# Swaps in a minibinder against a Pseudonocardia protein

The target is a tetrapyrrole methylase domain-containing protein from an unclassified Pseudonocardia.

Target sequence: MTQPVLQTTNTLVGVGVGPGDPELVTAEVADLLATAEVVFVPVTAQAETGRAERTVLYYAEAWRVDPVVVAPPGCGRAPDAAAVQVAAWFAAHPGSTAVFATSGDPSVHPVFGRLAASVRVLLGALDLRFVPGNRAVRGEAS

Starting binder: SKEKKERKKRLIDKMKRRPKNFPLAIEIIAKNSKDPKDVKELIAEFIYAFIYTNRYILKKLKKLS

Structure prediction before any mutation:
């Protein structure tokens, strides 16, 4: 007789990837981008490329990168298709860690904040982490 | 090269596995939406995003050919 309770927890990590030079992300962000099972990158319907995607591809292989089509701030619904996409990914990969790349501080990023809250509602539970892309006192965005 | 061939294989495998997420998404929508109008709109939005991601992967594959 023996069994520890095995706990499967989904984790969504918001990381800051810019707006600066891709080489200036922190070592922690670079490691998360290089190792996470998926890196979600927000896009709008009109944007084919973005600074977040460029920074992410500096560290992550393209086959780990998923674009997530998001509504502009103040325009979307909750839950929206982006939240459903992320929740479905976790349903297909239980107990996994996903990264969501933001071009600012993920802890106050309104699009990521709404997405993360919606995904938690859809899944019932979700660990959230926020990893800034640089230290605020280090420099300014170009 | 062997690295390019492996990246191509990984992208193709991703394309093959992505449709399995679709029924999971529909289940999630159905379990969490009470208004049939919201269900229809959310499914339509999800289909758009699914097609967008397919096109994104195809663009990456073309760069490896």
């Amino acid at each position: 007789m023996t069994q520890p309770v095995l706990q499967t927890t989904n984790t969504l990590v918001g990381v800051g990837v810019g707006p600066g030079d891709p080489e200036l992300v922190t070592a922690e962000v670079a490691d998360l981008l290089a190792t996470a099972e998926v890196v979600f990158v927000p896009v709008t319907a009109q944007a084919e490329t973005g600074r977040a995607e460029r920074t992410v591809l500096y560290y992550a292989e393209a086959w780990r990168v998923d674009p997530v089509v998001v509504a502009p701030p103040g325009c979307g619904r909750a839950p929206d298709a982006a939240a459903v996409q992320v929740a479905a990914w976790f349903a297909a990969h239980p107990g996994s860690t996903a990264v969501f790349a933001t071009s600012g501080d993920p802890s106050v990023h309104p699009v990521f904040g709404r997405l993360a809250a919606s995904v938690r509602v859809l899944l019932g539970a979700l660990d959230l982490r926020f990893v800034p892309g640089n230290r605020a006192v280090r420099g300014e965005a170009s | 090269s062997k690295e390019k061939k492996e990246r191509k294989k990984r992208l193709i495998d991703k394309m093959k596995r992505r449709p399995k997420n679709f029924p999971l998404a529909i289940e999630i929508i159905a379990k969490n939406s009470k208004d049939p109008k919201d269900v229809k709109e959310l499914i339509a939005e999800f289909i758009y995003a699914f097609i967008y991601t397919n096109r994104y992967i195809l663009k990456k594959l073309k760069k490896l050919s």

Every structure and change in binding described here is predicted, not measured.

## p.Ala25Gly

Is p.Ala25Gly worth synthesizing for tighter binding? Probably not; predicted binding looks unchanged. In the binder's first helix, alanine only grazes target Val84 and Ala88, as does glycine, so the methyl group seems to contribute little. The starting design remains the running best.

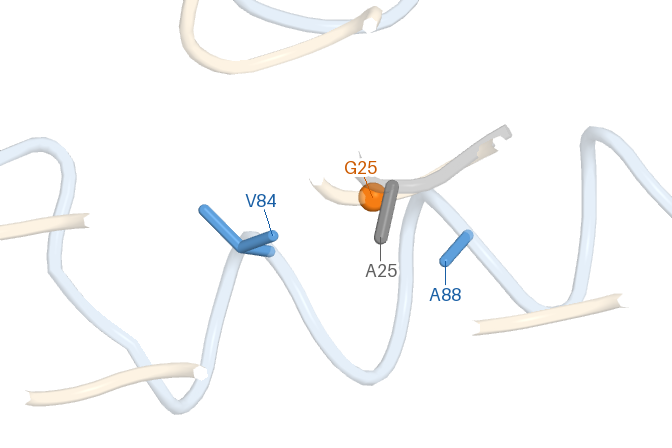
The p.Ala25Gly swap, old side chain in gray and new in orange, with target Val84 and Ala88 in blue. Each close-up shows one of several predicted models, with close polar atoms joined by dashes; some don't hold up in repeat predictions, and the text doesn't count them.

## p.Arg10Phe + p.Leu11Ile + p.Thr53Glu

Does p.Arg10Phe + p.Leu11Ile + p.Thr53Glu hold the target more tightly? Seemingly not; its predicted grip loosens greatly, and it is dropped. Binder Arg10 and Leu11 originally lie against target Trp63, and binder Thr53 against target Pro67. The mutant cannot be placed reliably, so no new contacts explain the loss.

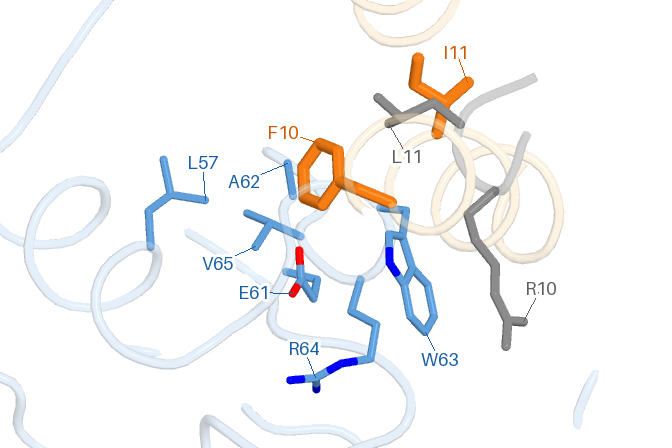
The p.Arg10Phe and p.Leu11Ile swaps, laid onto the earlier pose near target Ala62 and Trp63.

## p.Lys14Leu + p.Arg17Glu + p.Lys60Trp

Would p.Lys14Leu + p.Arg17Glu + p.Lys60Trp tighten or loosen the grip? Neither, by prediction, so the running best stands. Binder Leu14 still meets target Trp63 but forfeits lysine's backbone hydrogen bonds and salt bridge to target Asp66. Binder Trp60 trades a salt bridge with target Glu53 for a hydrogen bond and reaches target Leu57, Val65 and Pro67. Binder position 17 stays unengaged. Gains and losses may cancel.

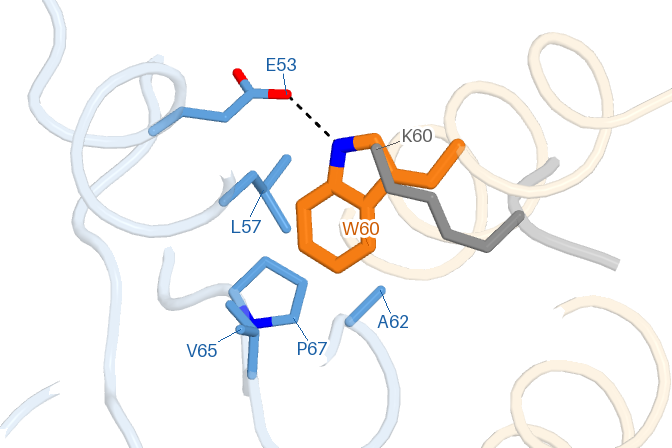
The p.Lys60Trp swap with target Glu53, Leu57, Val65 and Pro67.

## p.Glu45Asp + p.Lys60Trp + p.Lys63Ala

If p.Glu45Asp + p.Lys60Trp + p.Lys63Ala were made, would binding suffer? Yes, predicted binding suffers badly, and the mutant is discarded. In the binder's second helix, Glu45 and Lys60 originally pair with target Arg77 and Glu53, while binder Lys63 has no lasting partner. The mutant's placement is too uncertain to reveal a cause.

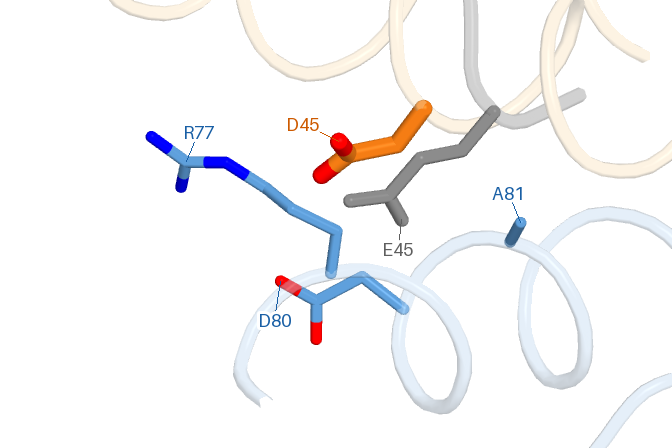
The p.Glu45Asp swap with target Arg77, Asp80 and Ala81.

## p.Leu11Phe + p.Lys14His + p.Phe46Leu

What does p.Leu11Phe + p.Lys14His + p.Phe46Leu do to complex formation? It is predicted to be strongly disfavoured, so nothing is kept. Binder Leu11 and Lys14 originally hold the target around Trp63, and binder Phe46 covers target Val84 and Gln85. Disturbing both patches may be too much, but no dependable pose emerges to check this.

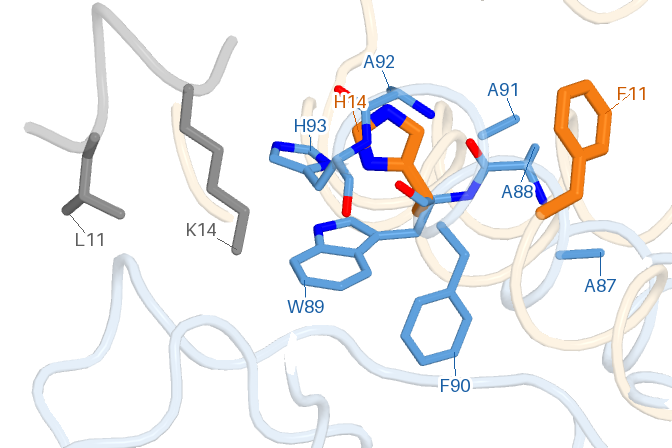
The p.Lys14His and p.Leu11Phe swaps, laid onto the earlier pose, with target Ala87 through His93.

## p.Lys14Leu + p.Leu24Ile + p.Lys60Trp

Is p.Lys14Leu + p.Leu24Ile + p.Lys60Trp harmful or helpful? Harmful to predicted binding, so it is set aside. Binder Leu14 again loses lysine's polar bonds, and Trp60 repeats its earlier contacts. Binder position 24 shifts from target Ala91 and Ala92 to Ala88 and Ala92. Two swaps recur from a neutral mutant, casting suspicion on isoleucine's branching, although p.Arg17Glu is also absent.

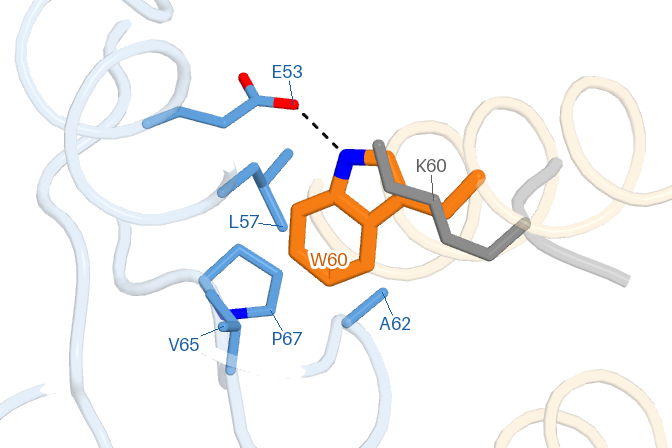
The p.Lys60Trp swap among target Glu53, Leu57, Val65 and Pro67.

## p.Asn21Tyr + p.Asp38Glu + p.Glu41Phe

Is p.Asn21Tyr + p.Asp38Glu + p.Glu41Phe worth synthesizing for tighter binding? Likely yes; predicted binding improves, making this the running best. In the binder's first helix, Asn21 only skims target Ala88, Trp89 and Ala92, whereas tyrosine's broad ring settles against these and His93. Binder positions 38 and 41 engage target Arg77 less, and both salt bridges to it, from binder Glu41 and Glu45, disappear. Tyrosine plausibly supplies the gain, but no mutant isolates it.

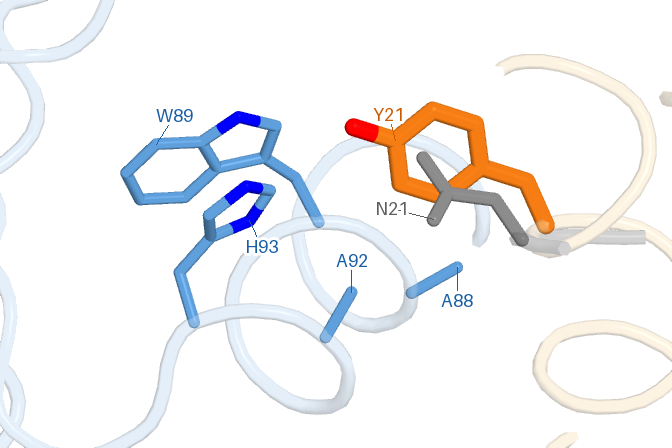
The p.Asn21Tyr swap with target Ala88, Trp89, Ala92 and His93.

## p.Ala25Trp

Does p.Ala25Trp hold on more tightly? Seemingly not; its modelled grip is far looser, so alanine stays. Where alanine brushes target Val84 and Ala88, tryptophan presses against Gln85 and Ala88, and binder Tyr21 loses its contact with target Ala88. The bulky ring probably crowds its neighbour one helical turn away.

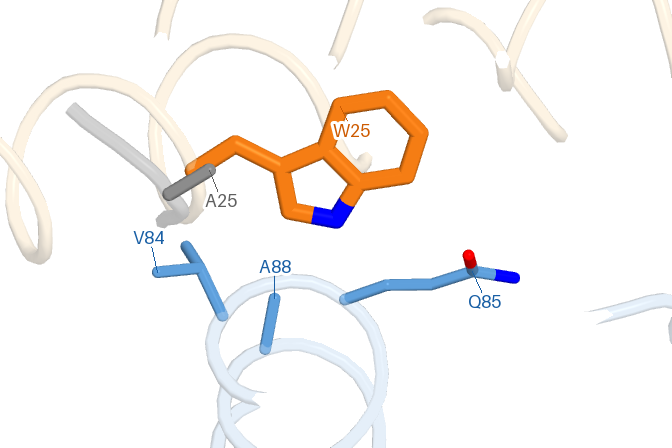
The p.Ala25Trp swap with target Val84, Gln85 and Ala88.

## p.Tyr21Phe + p.Ile29Leu + p.Tyr48His

Would p.Tyr21Phe + p.Ile29Leu + p.Tyr48His tighten or loosen the grip? It is expected to loosen it, and is not kept. Binder Phe21 retains tyrosine's partners, and binder Leu29 still meets target Val84. Binder His48, however, loses tyrosine's contact with target Val69. That loss may matter, though the swaps cannot be separated here.

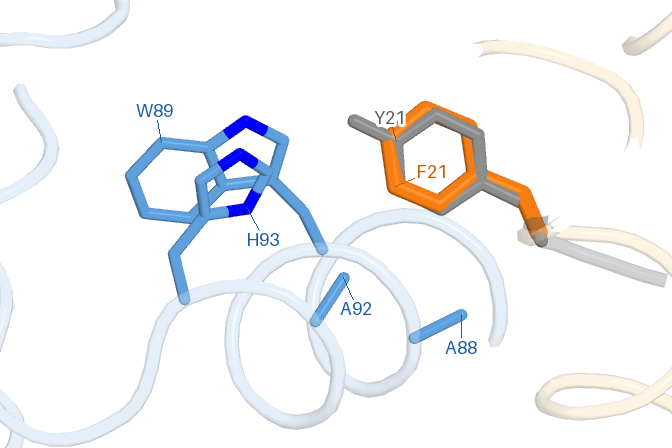
The p.Tyr21Phe swap with target Ala88, Trp89, Ala92 and His93.

## p.Phe41Tyr

If p.Phe41Tyr were made, would binding suffer? No, it is predicted to hold steady, and phenylalanine stays. In the binder's second helix, tyrosine leans on target Arg77, which phenylalanine only grazes. The fuller contact brings no evident benefit.

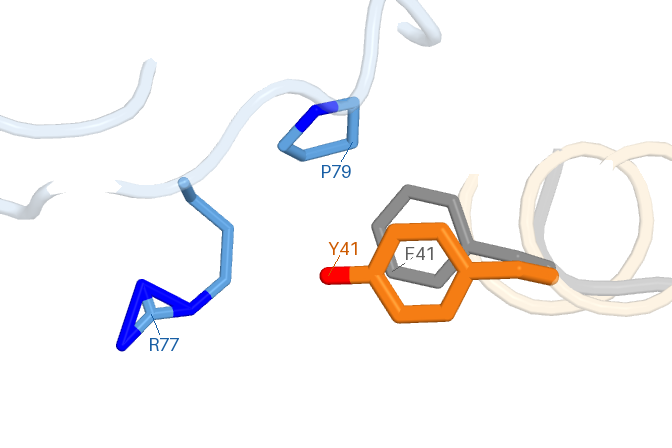
The p.Phe41Tyr swap with target Arg77 and Pro79.

## p.Lys14Arg + p.Phe41Tyr + p.Glu45Leu

How does p.Lys14Arg + p.Phe41Tyr + p.Glu45Leu affect complex formation? It is predicted to be heavily disfavoured, so the running best stands. Binder Arg14 keeps the salt bridge to target Asp66, but a backbone hydrogen bond moves from target Trp63 to Ala62. Binder Leu45 touches target Ala81, as glutamate does. Since p.Phe41Tyr alone is neutral, the other swaps are suspect, though these similar contacts hardly explain the loss.

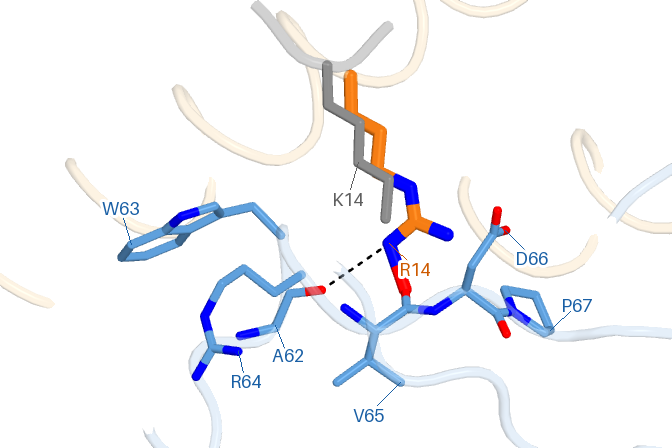
The p.Lys14Arg swap with target Ala62, Trp63, Val65 and Asp66.

## p.Asn32His

Is p.Asn32His harmful or helpful? Helpful, the prediction suggests, and it joins the running best. Near the end of the binder's first helix, asparagine rests against target Leu122. Histidine keeps that contact and adds target Pro79. Its flat ring probably spans the two nonpolar side chains better than a small amide can.

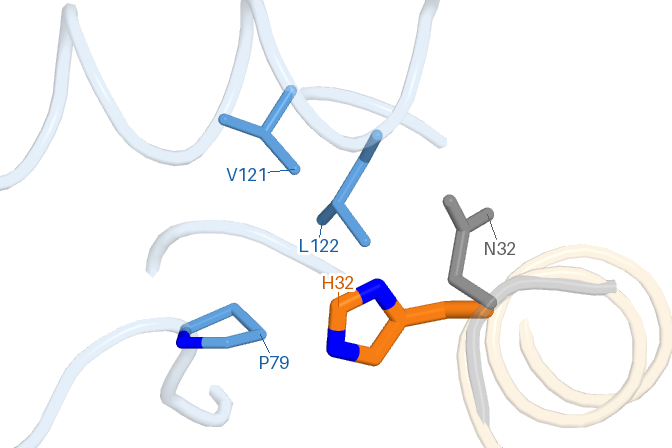
The p.Asn32His swap with target Pro79, Val121 and Leu122.

## p.Ile28Lys

Is p.Ile28Lys worth making for tighter binding? No, it is predicted to bind worse, so isoleucine stays. Binder Ile28 nestles against target Ala87, Ala88 and Leu122, whereas lysine makes only glancing contacts there. A flexible, charged side chain seems poorly suited to this nonpolar patch.

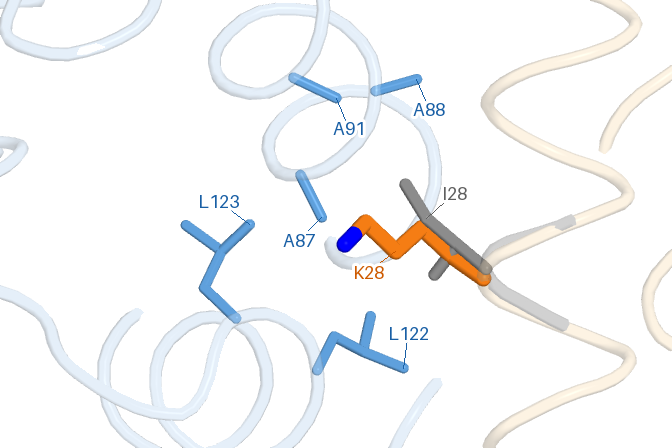
The p.Ile28Lys swap with target Ala87, Ala88 and Leu122.

## p.Leu42Phe

Does p.Leu42Phe hold the target more tightly? Seemingly not; its computed grip weakens sharply, and leucine is retained. Binder Leu42 sits against target Asp80, while phenylalanine finds no consistent partner. Further along the second helix, binder Tyr48 loses target Val69, and binder Tyr52 its hydrogen bond to target Ala47. The larger ring may shift this helix.

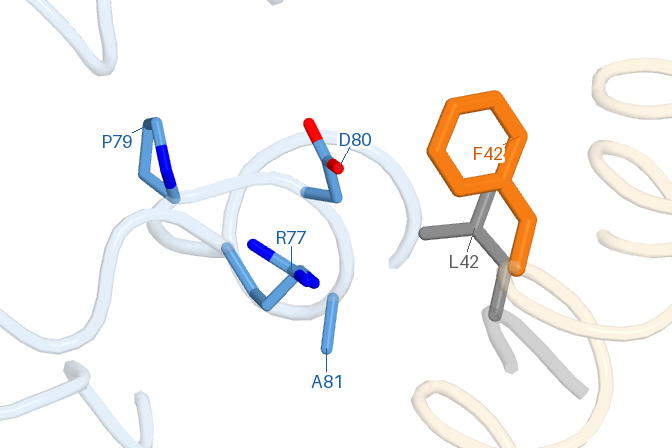
The p.Leu42Phe swap with target Arg77, Pro79, Asp80 and Ala81.

## p.Tyr21Trp

Would p.Tyr21Trp tighten or loosen the grip? Loosen it greatly, by prediction, so tyrosine remains. Tryptophan keeps target Trp89 and picks up Gln85 but abandons Ala88, Ala92 and His93. Its double ring apparently cannot sit where tyrosine and phenylalanine both fit.

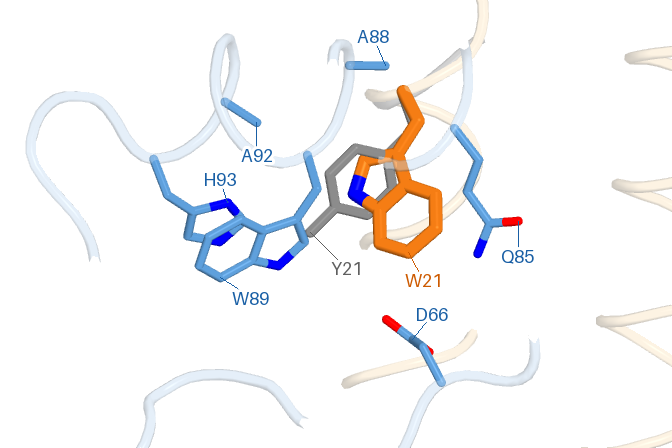
The p.Tyr21Trp swap with target Gln85, Ala88, Trp89, Ala92 and His93.

## p.Ile29Leu

If p.Ile29Leu were made, would binding suffer? Yes, predicted binding declines, and isoleucine stays. Both side chains meet target Val84, so the local contact offers no explanation. Elsewhere, binder Lys20, Tyr48 and Tyr52 lose contacts with target Ala92, Val69 and Ala47 respectively, suggesting that different branching alters how the binder sits.

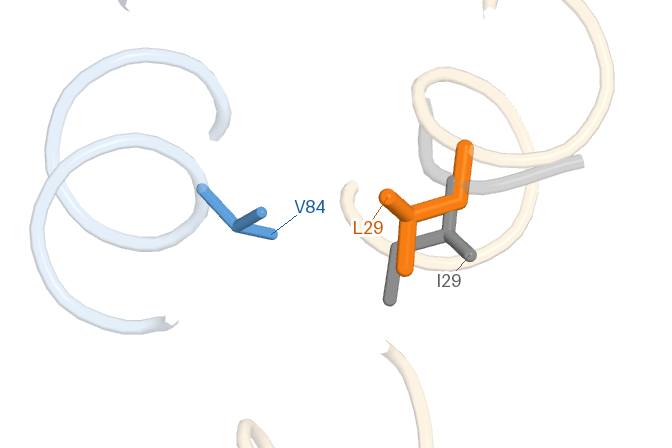
The p.Ile29Leu swap with target Val84.

## What this target wants from a binder

The overall best carries p.Asn21Tyr + p.Asn32His + p.Asp38Glu + p.Glu41Phe. It is predicted to bind better than the start, with a confidently modelled interface.

Final binder: SKEKKERKKRLIDKMKRRPKYFPLAIEIIAKHSKDPKEVKFLIAEFIYAFIYTNRYILKKLKKLS

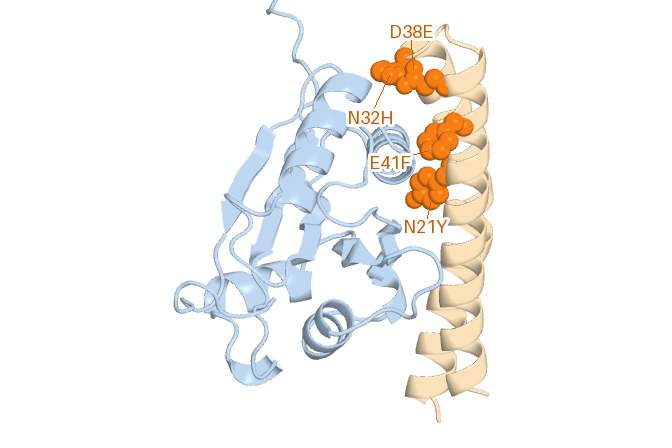
The final complex, target pale blue and binder pale orange, with changed side chains as orange spheres.

The predictions favour a first helix fitted closely to the target's Val84 to His93 stretch and nearby Pro79 and Leu122. On the binder, that means a tyrosine-sized ring at 21, a small residue at 25, isoleucines at 28 and 29, and histidine at 32.

The modelled interface also rests on binder Lys14 bonding to target Asp66 and the adjacent backbone, Leu42 against target Asp80, and aromatic rings at binder positions 46, 48, 52 and 56. Of these, only Leu42 is tested alone.

The predictions disfavour tryptophan at binder position 21 or 25, lysine at 28, leucine at 29 and phenylalanine at 42. Extra bulk appears to help only where it adds contact without displacing what already fits.